# Side-chain swaps in a nanobody against a bacterial ferredoxin-type protein

The target is a bacterial protein containing a 4Fe-4S ferredoxin-type domain. The site spans its N-terminal segment, a central loop and a C-terminal strand, mixing hydrophobic and charged side chains.

Target sequence: MQLKMPWIDRALCKRELDCKAALNCKKKAFHVQPASMDEPGLAAEFPLIDLEECKRCGDCEKACANHAVKMI

Starting nanobody: QVKLEESGGGLVQAGRSLRLSCAASEHLSSDYMVGWFRQAPGKERESVAVILGRRGTTSYADSVKGRFTISRDNAKKTLYLQMNSLKPEDTAVYYCAALRRLYIDDASWGQGTQVTVSS

Computed backbone of the complex, before any changes:
Amino acid sequence: MQLKMPWIDRALCKRELDCKAALNCKKKAFHVQPASMDEPGLAAEFPLIDLEECKRCGDCEKACANHAVKMI
Amino acid sequence: QVKLEESGGGLVQAGRSLRLSCAASEHLSSDYMVGWFRQAPGKERESVAVILGRRGTTSYADSVKGRFTISRDNAKKTLYLQMNSLKPEDTAVYYCAALRRLYIDDASWGQGTQVTVSS
């Protein structure tokens, strides 16, 4: 099995509050936070991944419809 | 901006060893993932060995596990890859990389060093 970790391509990431990669991470290692709770049309911050919690399962790559997460 | 410089590549016979070095221009904090990657002709770049996060946990590709050892010397700001029992399929350009937060667009890469393993 190849060594692969999740990488985020910020050019493809749409910064969605309901980011499917984050919602589907069973270890809760893929984190998305709102940029502001008070602003209409709010985008999330770019995701952060806690590599110490991440089990490199690849679910985040499969869940991201924007193809912004790559297992490399 | 971190600058990385690889060295130690070359042509070697199968079964022999090489040690790659990667010198960093500045100290890399625990926020960085650092590691070695490789790219063979016509193939995608792949991870070989990495040092993760604050605890410094190492992980290896299955194809190199038990043969390659990643290490670092923080005083010298240098990352190493000891490559033992080399095989022709290890032939590739080897890159060191450092990146914070795993953003592809924010990675610092070295220039690459060629490793060629003859049978």

Every structure here is a model, and every binding outcome is a prediction drawn from such models. Numbering is sequential along each chain rather than following an antibody scheme.

Initially, the binder's CDR3 runs along target W7 through R10, and its CDR2 meets target L3, M5 and E52. Each mutant carries two swaps in the binder and is compared with the baseline, the best design so far.

## Y32F and L102P

Y32F with L102P scores far above the starting design. In CDR1, tyrosine 32 had no stable contact, whereas phenylalanine lies against target I49 and L51. In CDR3, proline keeps the backbone hydrogen bond to target I8 and trades contacts with target P6 and L51 for I8 and L48. This hydrophobic patch plausibly suits both rings, though their contributions cannot be separated. Both swaps enter the baseline.

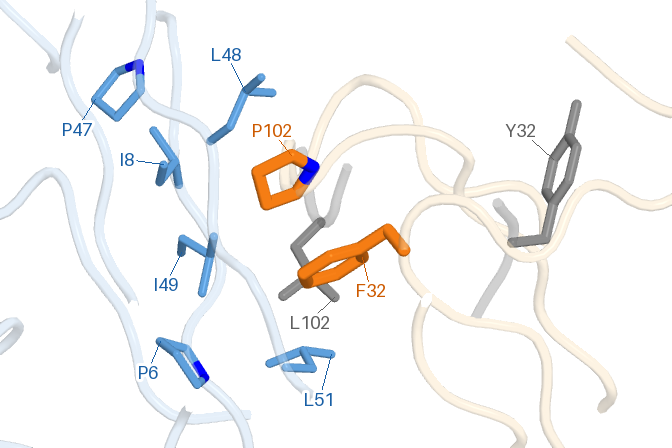
Binder swaps Y32F and L102P near target I8, L48, I49 and L51, with old side chains gray, new ones orange and target residues blue. Each close-up shows one of several predicted models, with close polar atoms joined by dashes; a bond that most other predictions lack is treated as absent in the text.

## G53S and Y103R

The calculation strongly disfavors G53S with Y103R, finding no reliable binding pose. CDR2's G53 only grazed target E52, but CDR3's Y103 rested on target I8, R10 and F46 and hydrogen-bonded to the backbone of F46 and P47. Arginine may fail by putting positive charge beside target R10.

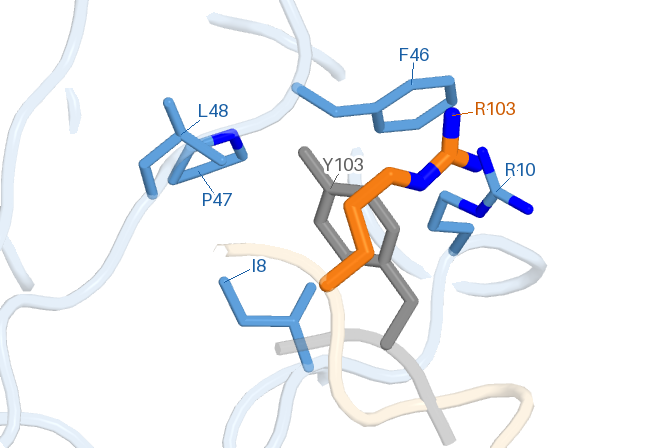
Y103R laid onto the baseline pose, near target I8, R10 and F46.

## L52I and G56P

L52I with G56P, both in CDR2, scores below the baseline. Isoleucine keeps target L51 and adds M5, while proline loses glycine's faint touch on target E52. Binder R55 loses its backbone hydrogen bond to E52, and binder F32 leaves its patch, suggesting that the loops shift.

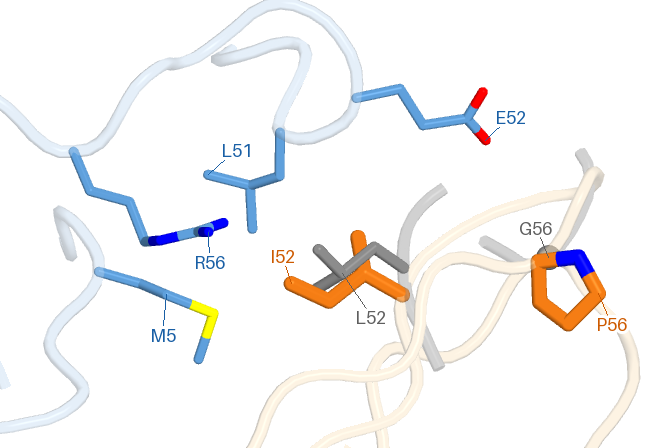
L52I and G56P near target M5, L51 and E52.

## R55K and I104F

R55K with I104F falls far below the baseline, with no dependable pose. CDR2's R55 formed a salt bridge with target E52, and CDR3's I104 nestled among target W7, I8, D9, K70 and I72. Lysine keeps the charge, so the bulky phenylalanine is a plausible, unproven cause.

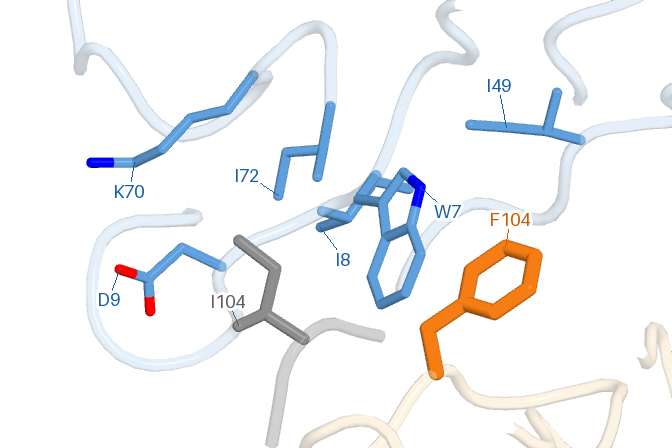
I104F laid onto the baseline pose, near target W7, I8, K70 and I72.

## R55S and I104L

R55S with I104L is also strongly disfavored and cannot be placed reliably. Serine gives up the salt bridge to target E52, and leucine branches differently from isoleucine in the niche beside target W7. Either change could be responsible.

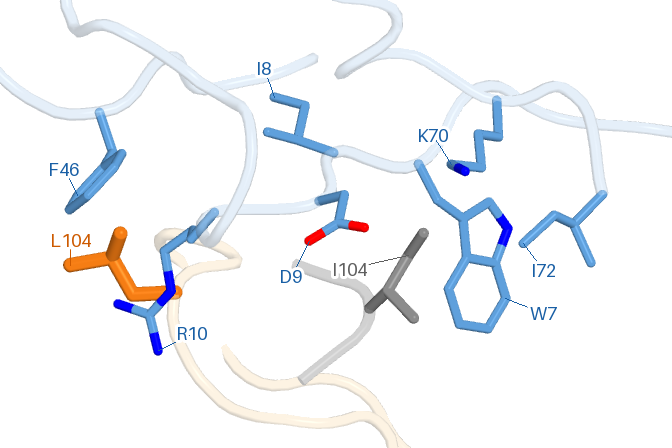
I104L laid onto the baseline pose, near target W7, I8, K70 and I72.

## F32Y and P102Y

F32Y with P102Y scores far below the baseline, and its pose is uncertain. Both original residues touched target I49. The starting design accommodated tyrosine 32, so suspicion falls more on crowding by the large ring at 102.

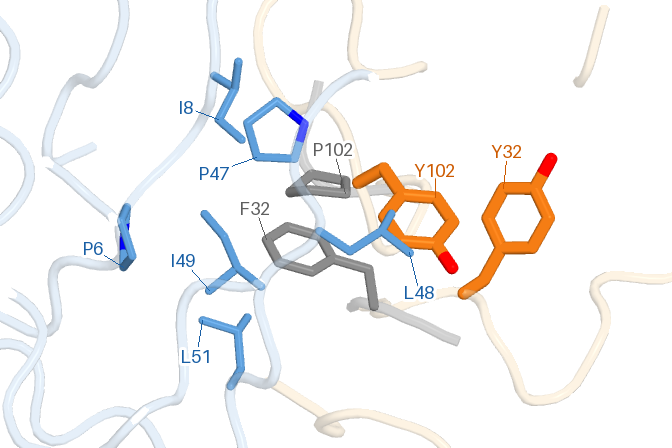
F32Y and P102Y laid onto the baseline pose, near target I8, I49 and L51.

## R101Y and I104P

The calculation heavily disfavors R101Y with I104P in CDR3. Tyrosine replaces an arginine close to target R10, reaching target W7, I49 and L51 and the backbone of P6. However, binder F32 loses its contacts, and proline retains only W7. Lacking an amide hydrogen, proline probably cannot sustain I104's backbone pairing with target I8.

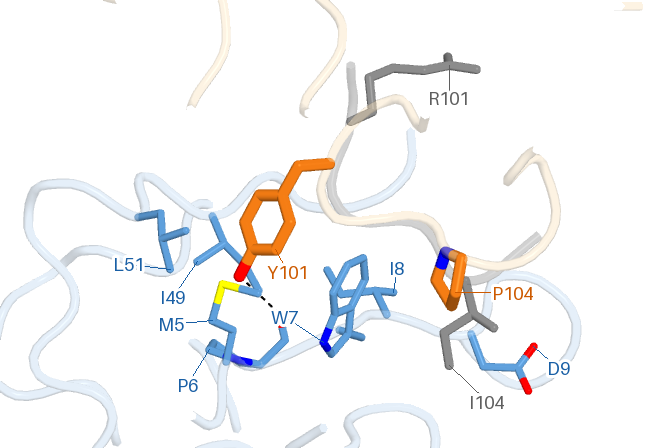
R101Y and I104P near target P6, W7, I8, I49 and L51.

## L52V and S59R

L52V with S59R, both in CDR2, is favored by the calculation. Valine preserves leucine's contact with target L51. Arginine keeps serine's contact with target L3 and adds hydrogen bonds to the backbone of target L51 and E52, which may outweigh its proximity to the positive target R56. Both swaps are carried forward.

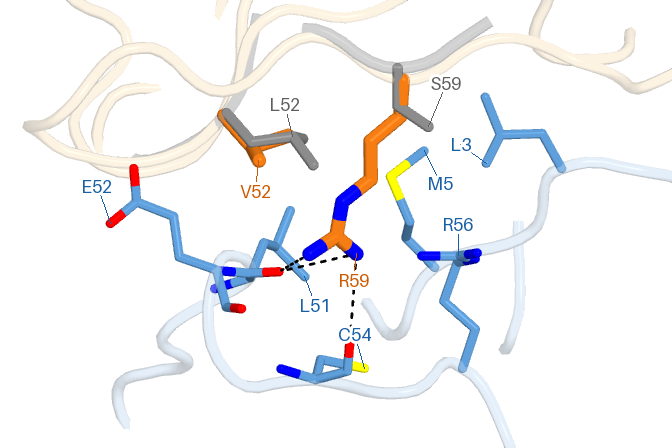
L52V and S59R near target L3, L51, E52 and R56.

## F32L and V52W

F32L with V52W lands far below the baseline, without a trustworthy pose. Binder F32 and V52 both leaned on target L51. Leucine may cover that patch less well, or tryptophan may overfill it.

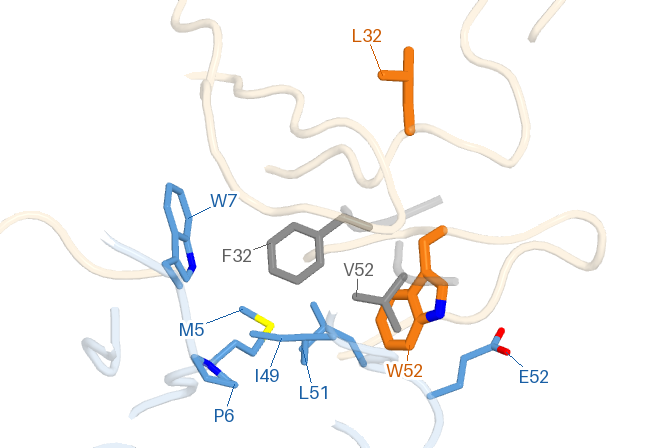
F32L and V52W laid onto the baseline pose, near target I49 and L51.

## T57I and R101G

T57I with R101G scores below the baseline. In CDR2, isoleucine still touches target E52 but cannot make threonine's hydrogen bond to it. Glycine removes a like charge near target R10, but also loses contact with target L48 and may loosen CDR3. Binder Y103 loses its hydrogen bond to target F46.

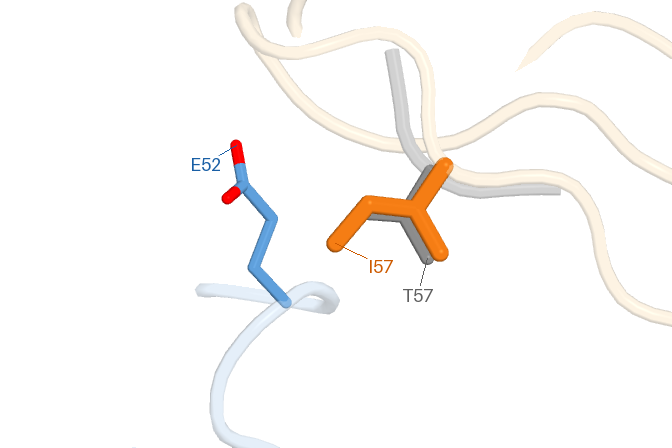
T57I beside target E52.

## R59S and R101G

R59S with R101G is strongly disfavored. Serine only brushes target L3 and R56, giving up arginine's hydrogen bonds to the target backbone, and glycine again makes no lasting contact. Two like-charge pairings disappear, yet the arginines seem to contribute more than they cost.

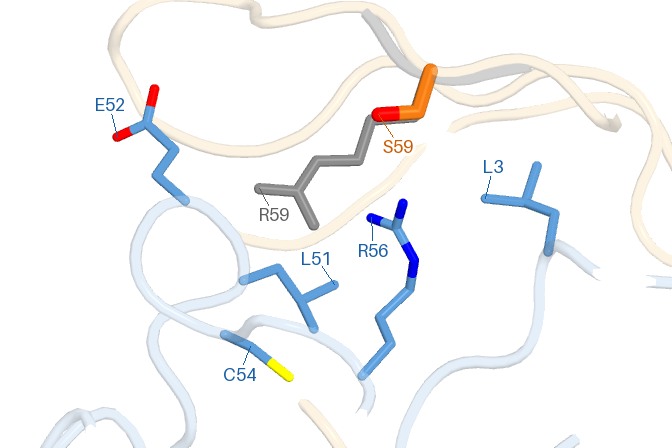
R59S near target L3, L51, E52 and R56.

## V52S and Y103F

V52S with Y103F scores far below the baseline and yields no credible pose. Serine puts a polar group where valine met target L51. Phenylalanine lacks the hydroxyl that probably links Y103 to the backbone of target F46 and P47. Either loss might matter.

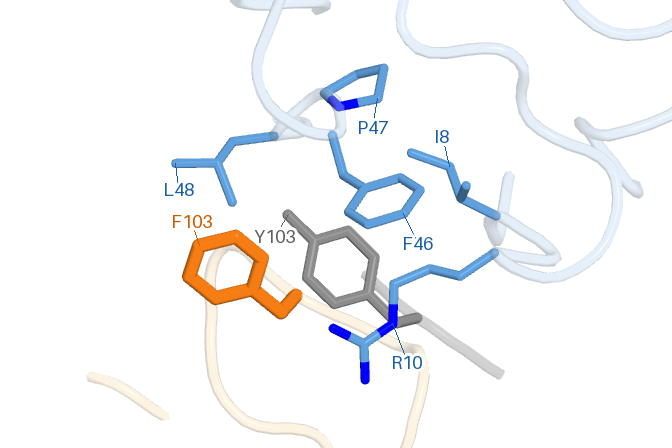
Y103F laid onto the baseline pose, near target R10, F46 and P47.

## R101S and D105Y

The calculation strongly disfavors R101S with D105Y, leaving the pose unresolved. Serine shortens a side chain that reached target L48, and tyrosine removes CDR3's D105 salt bridge to target R10. That lost charge pairing is a reasonable suspect.

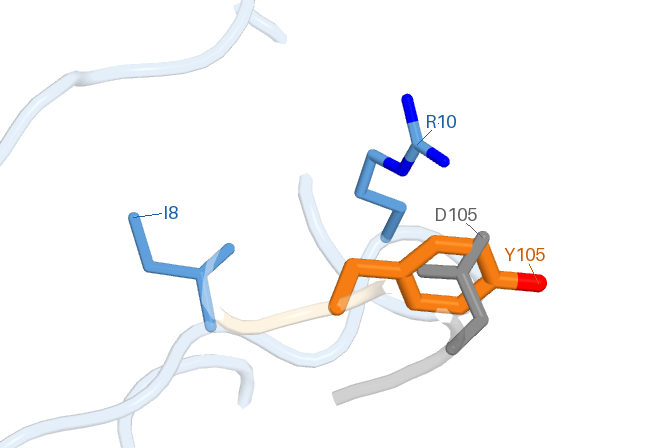
D105Y laid onto the baseline pose, near target I8 and R10.

## T57I and L99S

T57I with L99S scores above the baseline. Isoleucine again touches target E52 without the hydrogen bond, and binder R59 gains contact with target R56. CDR3's serine still meets target W7, as leucine did, while framework F37 and W109 lose it. These contacts do not explain the gain, but T57I's earlier setback evidently depended on its partner. Both swaps join the baseline.

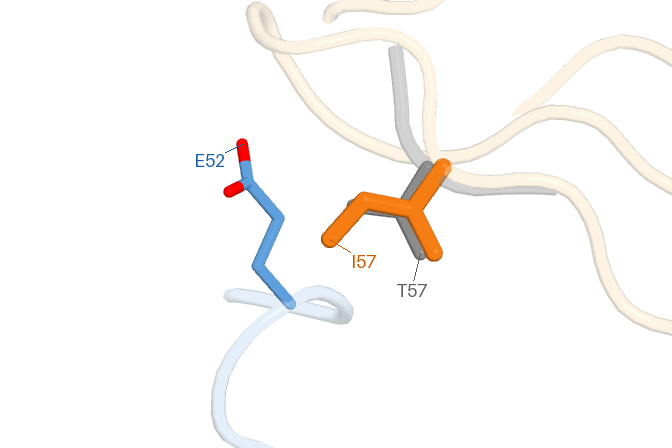
T57I beside target E52.

## G53S and Y103R on the updated baseline

G53S with Y103R again scores far below the baseline, with no reliable pose. Serine replaces a glycine skimming target E52, and arginine replaces the ring against target I8, R10 and F46. The intervening swaps do not rescue this pair.

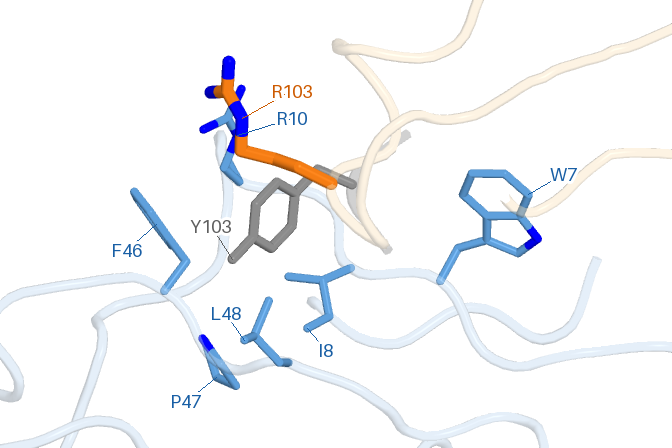
Y103R laid onto the baseline pose, near target I8, R10 and F46.

## S99F and P102S

S99F with P102S is heavily disfavored. Phenylalanine keeps contact with target W7. Serine 102 retains the backbone bond to target I8 and adds a hydrogen bond to target I49, but loses proline's packing against I8 and L48. Binder D106 also loses a salt bridge to target R10. Extra flexibility at 102 or bulk at 99 may disturb CDR3.

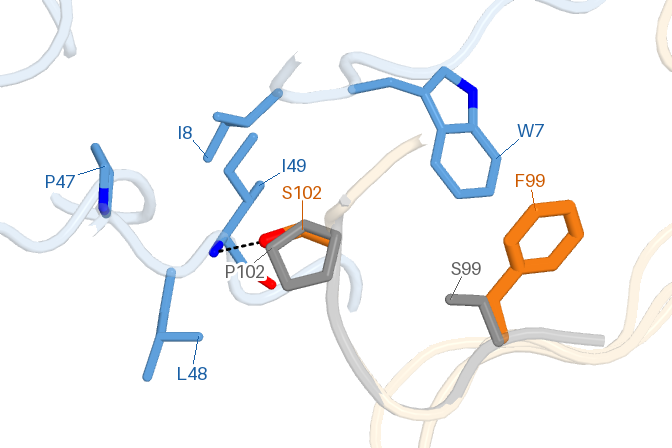
S99F and P102S near target W7, I8, L48 and I49.

## V52L and G53R

V52L with G53R scores below the baseline. Leucine adds target E52 to its contact with L51, while arginine, like glycine, only grazes E52. Binder R54 gains salt bridges to target D50, E52 and E53, but binder F32 loses target W7, I49 and L51. The new charge pairs apparently cannot repay the lost hydrophobic contact.

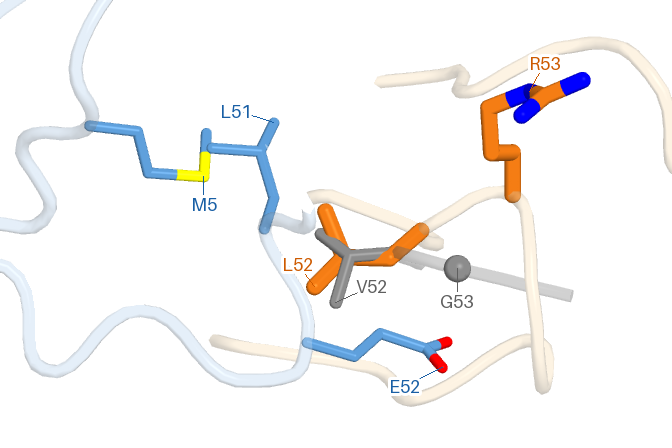
V52L and G53R near target M5, L51 and E52.

## The resulting design

The best design carries Y32F, L52V, T57I, S59R, L99S and L102P. It scores far above the start, and its predicted interface is confident.

Final nanobody: QVKLEESGGGLVQAGRSLRLSCAASEHLSSDFMVGWFRQAPGKERESVAVIVGRRGITRYADSVKGRFTISRDNAKKTLYLQMNSLKPEDTAVYYCAASRRPYIDDASWGQGTQVTVSS

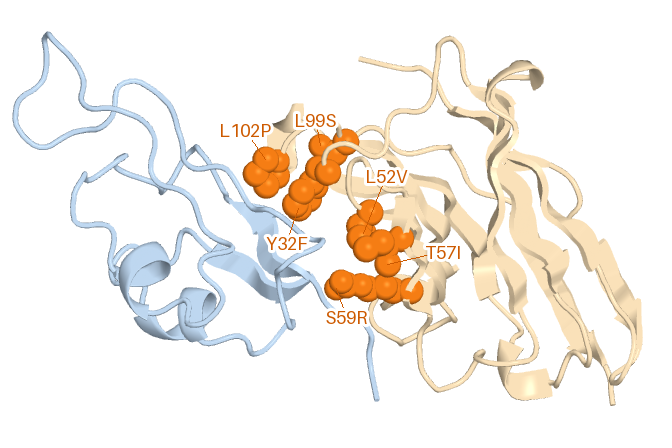
The final complex, with the target pale blue, the binder pale orange and side chains that differ from the start as orange spheres.

## What this target wants

The predictions favor a CDR3 that pairs its backbone with target I8, with proline at 102, tyrosine at 103 and isoleucine at 104, plus aspartates at 105 and 106 facing target R10. They favor phenylalanine at binder 32 and a modest aliphatic residue at binder 52 against target L51. Around target E52, they favor binder R55 for a salt bridge and R59 for hydrogen bonds to the backbone. Binder I57 and S99 are favored together, for unclear reasons.

Every mutant replacing binder G53, R101, Y103 or I104 is disfavored, although paired swaps leave individual blame uncertain. The models argue against large rings at binder 52, 102 or 104, and against gaining contacts elsewhere while pulling binder F32 off its hydrophobic patch.